Scientist: The target is a PX domain-containing protein from Euteleostomi.

Target sequence: LQEFITVRVQDPRLQNEGSWSSYVDFKIFLHTNSKAFTAKTSCVRRRYSEFVWLKKKLQKNVGLVQVPELPPKSFFSSFNSEDFLEKRRKGLQSFLDRVLNMTVCLSDSQLHLFLQTQLPIGHIQDCVQGLTPYTVTDAILTYASSNRGWAQEEGGGLQDPGSVPPPYESVGR

Starting minibinder sequence: MSIPEQVRMIAAIAKEDEGDEPDIVGVEITQLSDNIYEIMLIFKSGDKLKYILEFENNKPKLVEKVLIPAQ

Here is the predicted structure of the unmutated complex.
Amino acid sequence: LQEFITVRVQDPRLQNEGSWSSYVDFKIFLHTNSKAFTAKTSCVRRRYSEFVWLKKKLQKNVGLVQVPELPPKSFFSSFNSEDFLEKRRKGLQSFLDRVLNMTVCLSDSQLHLFLQTQLPIGHIQDCVQGLTPYTVTDAILTYASSNRGWAQEEGGGLQDPGSVPPPYESVGR
Amino acid sequence: MSIPEQVRMIAAIAKEDEGDEPDIVGVEITQLSDNIYEIMLIFKSGDKLKYILEFENNKPKLVEKVLIPAQ
Repeated sequence: LQEFITVRVQDPRLQNEGSWSSYVDFKIFLHTNSKAFTAKTSCVRRRYSEFVWLKKKLQKNVGLVQVPELPPKSFFSSFNSEDFLEKRRKGLQSFLDRVLNMTVCLSDSQLHLFLQTQLPIGHIQDCVQGLTPYTVTDAILTYASSNRGWAQEEGGGLQDPGSVPPPYESVGR
Repeated sequence: MSIPEQVRMIAAIAKEDEGDEPDIVGVEITQLSDNIYEIMLIFKSGDKLKYILEFENNKPKLVEKVLIPAQ
């Protein structure tokens, strides 16, 4: 049996529209039969700055190996916001495709929490450091369970998974 | 997408790209003329980053990007 990992970055959205705190995020869909992953499917929303955080963490943990590049910051490379977002989406897709083909990255728990939970990056850091009441596997399974319920109850409603709040607040951060 | 919507989208992108950390505490958008918009990013430090966008044929061009240090 051949293992596969399929990732799609899609659906850029402007969140909290009308607020100075508005931001753009992207949906990340993951489907896999790989035993390296706790859940076979996941759907999360992540901001570009969270990808920047992930790249830094992967690079720190893999040492001398070069982690793939992210699409560039700055809209200087595009004057059309729709075209810019599509180029960014494609670059983020390429980044994840390449990361997921690197065995050393697949062992990084931060990558798994990034892809299979909606935890803020601070909570991801706490979890991998053993500072949370739950494990990496617990967090992923909890998130998967929460999203399965909404999909089954209303004839498969297409809810945005980014709306699920974290299960706890960090203490002493 | 309307020009005001594009400006809001560009402001959100700029905020994300300029602040690797949550150092930005405000964003102000000002229409300077029919086709010129100012986006001002306000940092926790008091620094401000000004973008001037000029629209031609419904497409933005970055005309100016200036850091204004806190006083």

Every structure and outcome here is a computed prediction, and none rests on measured binding.

What does V25→I do, in the binder's first strand?

Colleague: Predicted binding is essentially unchanged. Valine only grazes target W20, and the longer isoleucine does no more, although binder I10 gains contact with target F76. The starting design remains the template, the best design so far, on which each mutant is built.

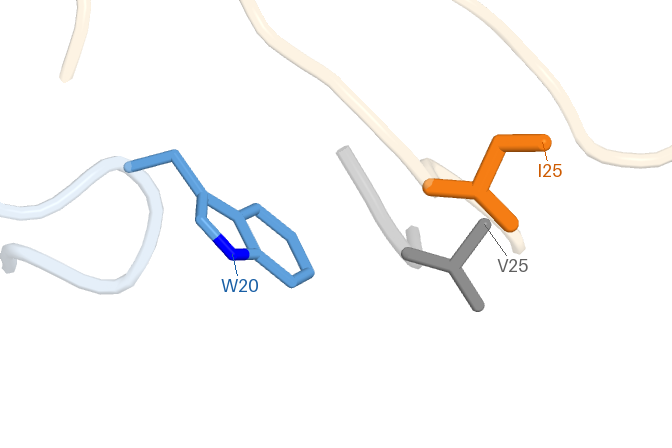
Binder V25→I beside target W20, with the old side chain gray, the new one orange and target residues blue. Here and below, any dashes link polar atoms that lie close in one sampled model; some don't hold up in repeat predictions, and the text doesn't count them.

Scientist: What about E16→L, in the binder's first helix?

Colleague: That mutant is a far poorer predicted binder and is dropped. Glutamate forms a salt bridge with target R47 and hydrogen bonds to the backbone and side chain of target S49. Leucine's side chain can do neither, which may explain why the mutant cannot be placed reliably on the target.

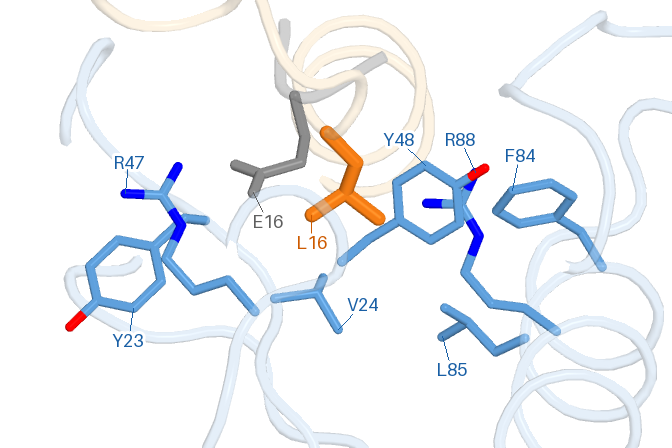
Binder E16→L with target residues including Y23, R47, Y48 and R88.

Scientist: How does P60→E fare, in the binder's fourth strand?

Colleague: It is predicted to improve binding, and the mutant becomes the template. Proline rests against target F79, whereas glutamate lies against target N80 and S81 and hydrogen bonds to the serine's backbone and side chain. These bonds plausibly outweigh the one lost between binder K15 and the backbone of target S22.

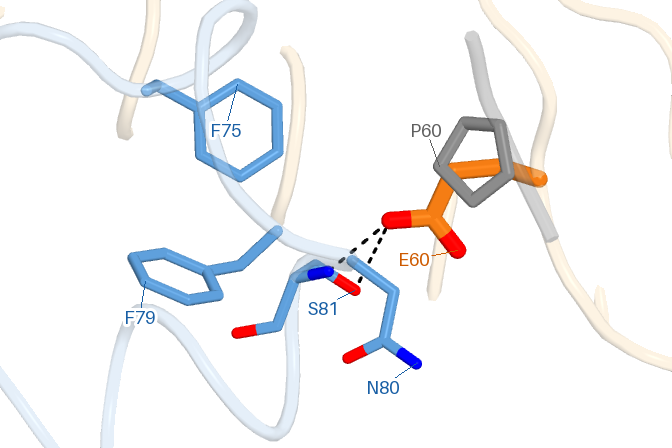
Binder P60→E with target F75, F79, N80 and S81.

Scientist: With E60 in place, what follows from D17→E in the binder's first helix?

Colleague: The calculation has no real preference, so D17 stays. Either acid touches target K73 and forms a salt bridge with target R88. The longer glutamate also reaches target F75 and F84 and hydrogen bonds to the backbone of S74. However, binder E16 loses its packing against target R47 and S49, so gains and losses may cancel.

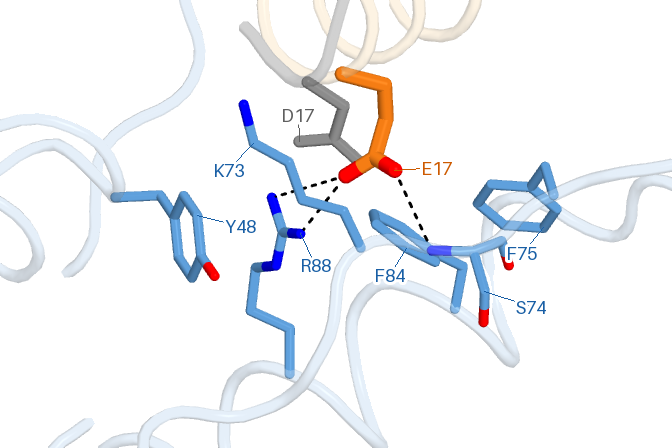
Binder D17→E with target residues including K73, S74, F75, F84 and R88.

Scientist: And E16→H, next door in that helix?

Colleague: Histidine is strongly disfavored by the calculation, and the template keeps E16. No dependable bound arrangement emerges. Histidine can form hydrogen bonds, but its mostly neutral ring is probably a poor replacement for a carboxylate that engages target R47 and S49 together.

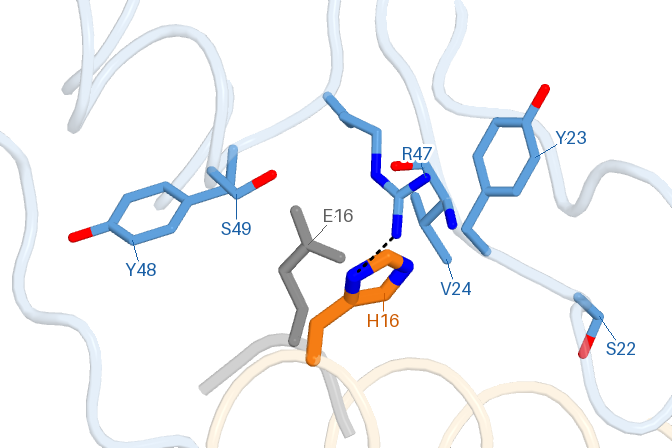
Binder E16→H with target residues including Y23, R47, Y48 and S49.

Scientist: What happens with L62→F, in the binder's fourth strand?

Colleague: Predicted binding stays about level, so leucine is retained. It lies against target F76, while phenylalanine finds no consistent partner on the target. That suggests this particular contact contributes little.

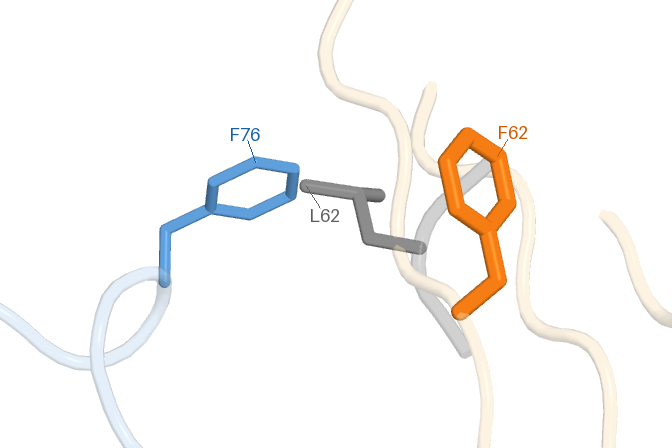
Binder L62→F with target F76.

Scientist: How about Y51→F, in the binder's third strand?

Colleague: This gives a better predicted binder, and F51 joins E60 in the template. Both rings sit against target F76, so the contacts do not explain the gain. Removing the hydroxyl might suit nonpolar surroundings, but that is conjecture.

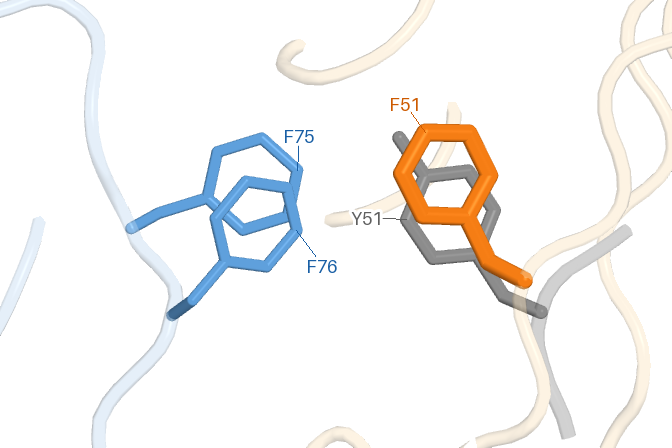
Binder Y51→F with target F75 and F76.

Scientist: What does E60→P do to this template, restoring the original residue in the fourth strand?

Colleague: It is predicted to destabilize the complex greatly, so E60 stays. Proline still touches target F79 but gives up N80 and S81, including the hydrogen bond to the S81 backbone. Binder I10 also loses target S81, and binder D20 loses its salt bridge with target R47. Binder K15 trades packing against target W20 for hydrogen bonds to the backbones of W20 and S22, apparently without compensating. Both directions of this substitution point to the value of engaging target S81.

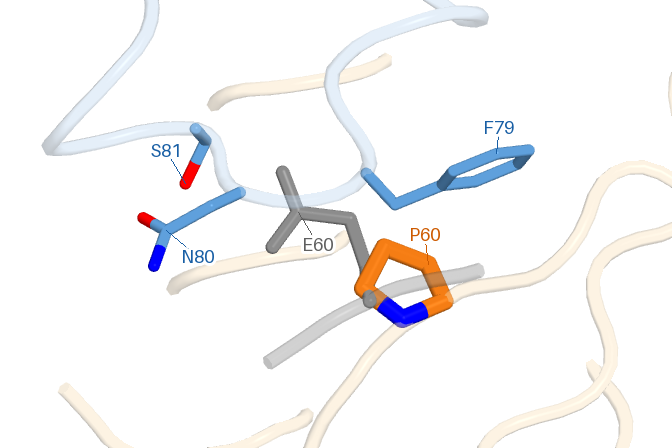
Binder E60→P with target F79, N80 and S81.

Scientist: What is the result of E16→K, in the binder's first helix?

Colleague: Lysine is predicted to impair binding severely and is not kept. The mutant's position on the target becomes uncertain. A positive charge would probably repel target R47, and lysine's side chain cannot accept hydrogen bonds from target S49 as glutamate does.

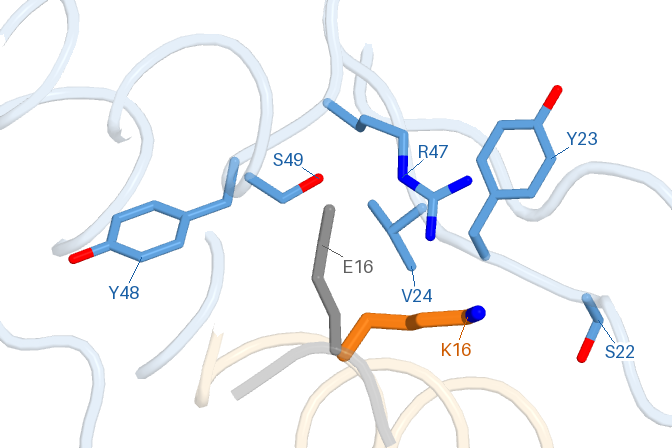
Binder E16→K with target residues including Y23, R47, Y48 and S49.

Scientist: And A12→S, one turn earlier in the helix?

Colleague: The calculation disfavors it, and alanine stays. Both residues touch target Y23, and serine adds hydrogen bonds to the backbone and side chain of target S22, while binder I13 loses contact with target F75. The new bonds may not repay that loss and the cost of taking a hydroxyl out of water.

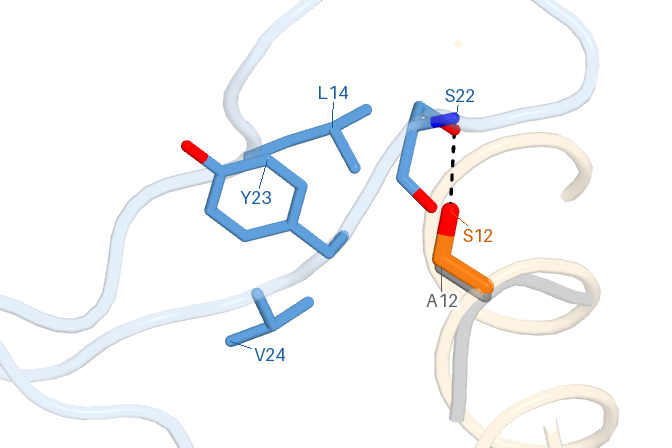
Binder A12→S with target L14, S22, Y23 and V24.

Scientist: How does E16→D, in the same helix, compare with the template?

Colleague: It is a much poorer predicted binder and is set aside. Aspartate keeps the salt bridge with target R47 and still touches S49, but the hydrogen bonds to that serine disappear. Negative charge alone therefore seems insufficient. Glutamate's extra methylene probably provides the reach to satisfy both partners.

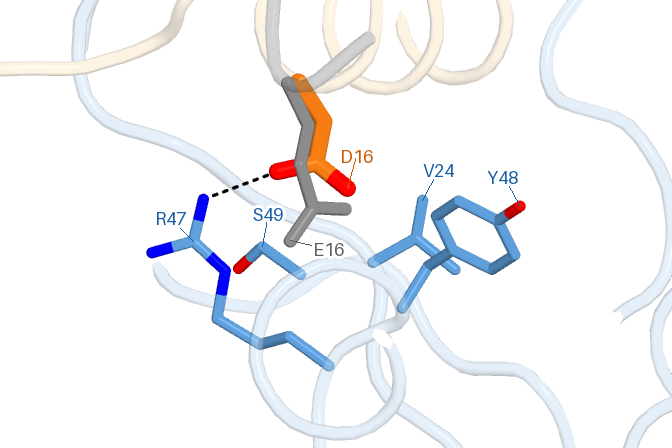
Binder E16→D with target V24, R47, Y48 and S49.

Scientist: What comes of K61→E, in the binder's fourth strand?

Colleague: The substitution is predicted to destabilize the complex, so K61 remains. In this template lysine has no persistent target contact, and glutamate merely brushes target S78. Elsewhere, binder K15 gains a hydrogen bond to the backbone of target S22, and binder E21 pairs with target R47. But binder I10 and I13 both lose target F75, and K15 loses target W20. The cost may be indirect, through looser packing of the helix.

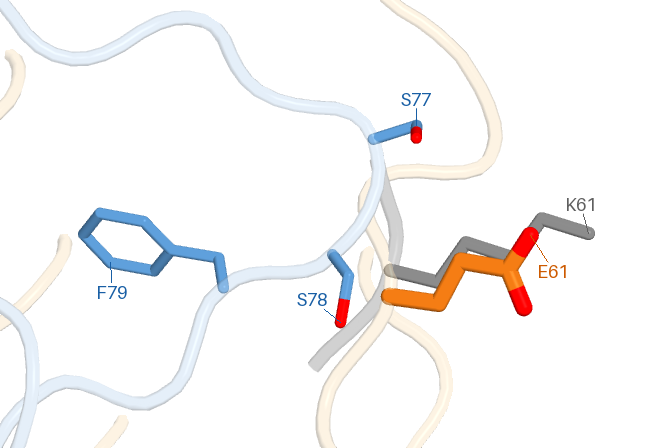
Binder K61→E with target S77, S78 and F79.

Scientist: What about R8→I, in the binder's first helix?

Colleague: It is predicted to impair binding, and arginine is kept. Isoleucine exchanges the salt bridge with target E17 for nonpolar contact with target L14. Binder E21 replaces D20 as a partner of target R47, and binder K15 and E21 no longer lie against target W20. The charge pair appears more useful here than the added hydrophobic contact.

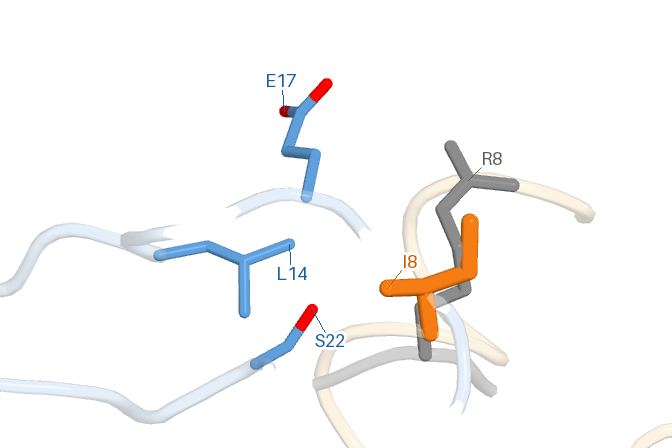
Binder R8→I with target L14, E17 and S22.

Scientist: And M9→W, at the next position along the helix?

Colleague: Tryptophan is predicted to stabilize the complex, and it enters the template. Methionine touches target L14 and L85. Tryptophan keeps both and extends to target P12, R13 and V24. Its broad ring probably covers this largely nonpolar patch more fully, outweighing the contact lost between binder I10 and target F75.

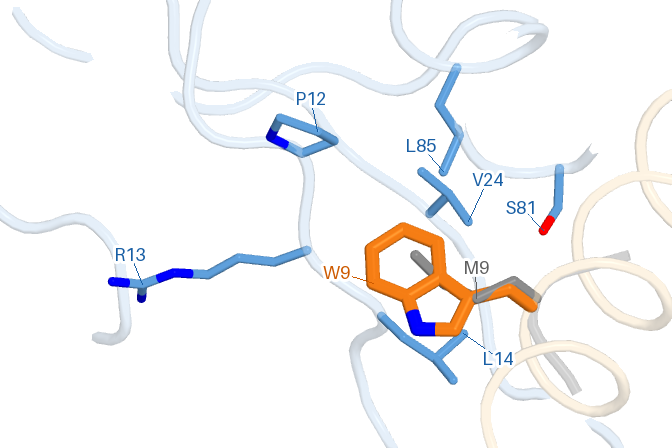
Binder M9→W with target residues including P12, R13, L14, V24 and L85.

Scientist: From there, what does W9→L do?

Colleague: Leucine makes a poorer predicted binder, so W9 stays. Contact shrinks back to target L14 and L85, although binder I10 regains target F75. Methionine and leucine are both hydrophobic, so tryptophan's advantage likely lies in its size and shape.

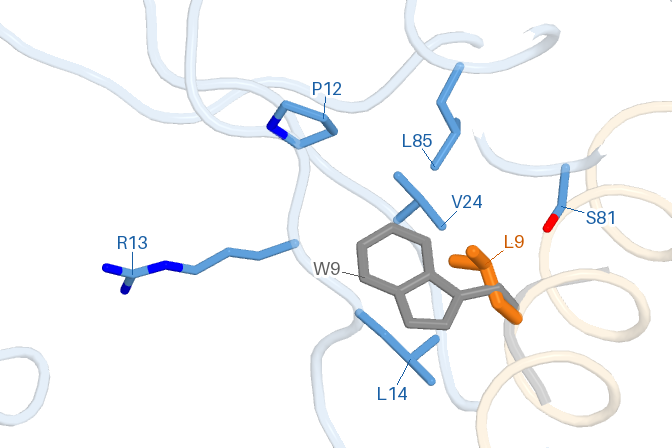
Binder W9→L with target residues including P12, R13, L14, V24 and L85.

Scientist: Which design is best overall?

Colleague: The one carrying P60→E, Y51→F and M9→W, which is a far better predicted binder than the starting design and has a confidently modelled interface.

Final sequence: MSIPEQVRWIAAIAKEDEGDEPDIVGVEITQLSDNIYEIMLIFKSGDKLKFILEFENNKEKLVEKVLIPAQ

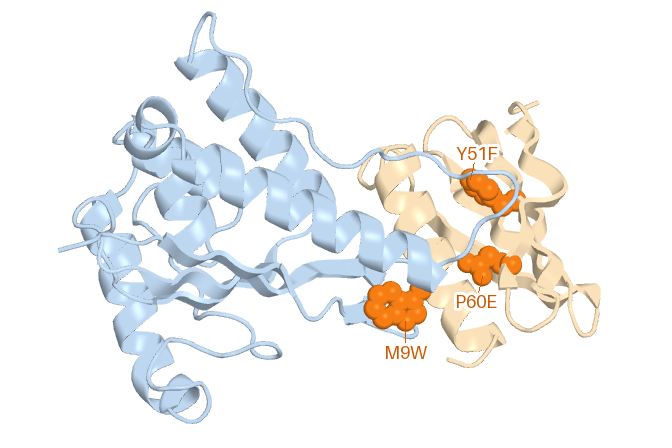
The whole final complex, with the target pale blue, the binder pale orange and side chains that differ from the start as orange spheres.

Scientist: So what does this target want from a binder?

Colleague: The predictions favor a helix that combines nonpolar packing with precisely placed charges. At binder position 16 they call for glutamate, which reaches both target R47 and S49. At position 9 they favor a large aromatic side chain over the patch around target L14, V24 and L85. Alanine suits position 12, beside target Y23, and arginine suits position 8, opposite target E17. Either acid serves at binder position 17, facing target R88. Binder I10 and I13 supply further packing, I13 against target F75, F84 and L85, though neither is varied here.

Outside the helix, the calculation favors glutamate at binder position 60, hydrogen bonded to target S81. It also prefers phenylalanine to tyrosine at 51, although that residue is not among the final design's interface contacts.

The predictions argue most strongly against leucine, histidine, lysine or even aspartate at binder position 16, and against returning to proline at 60. They also disfavor isoleucine at 8, smaller hydrophobic residues at 9, serine at 12 and glutamate at 61. An added contact seems to help only when it outweighs what is disturbed elsewhere.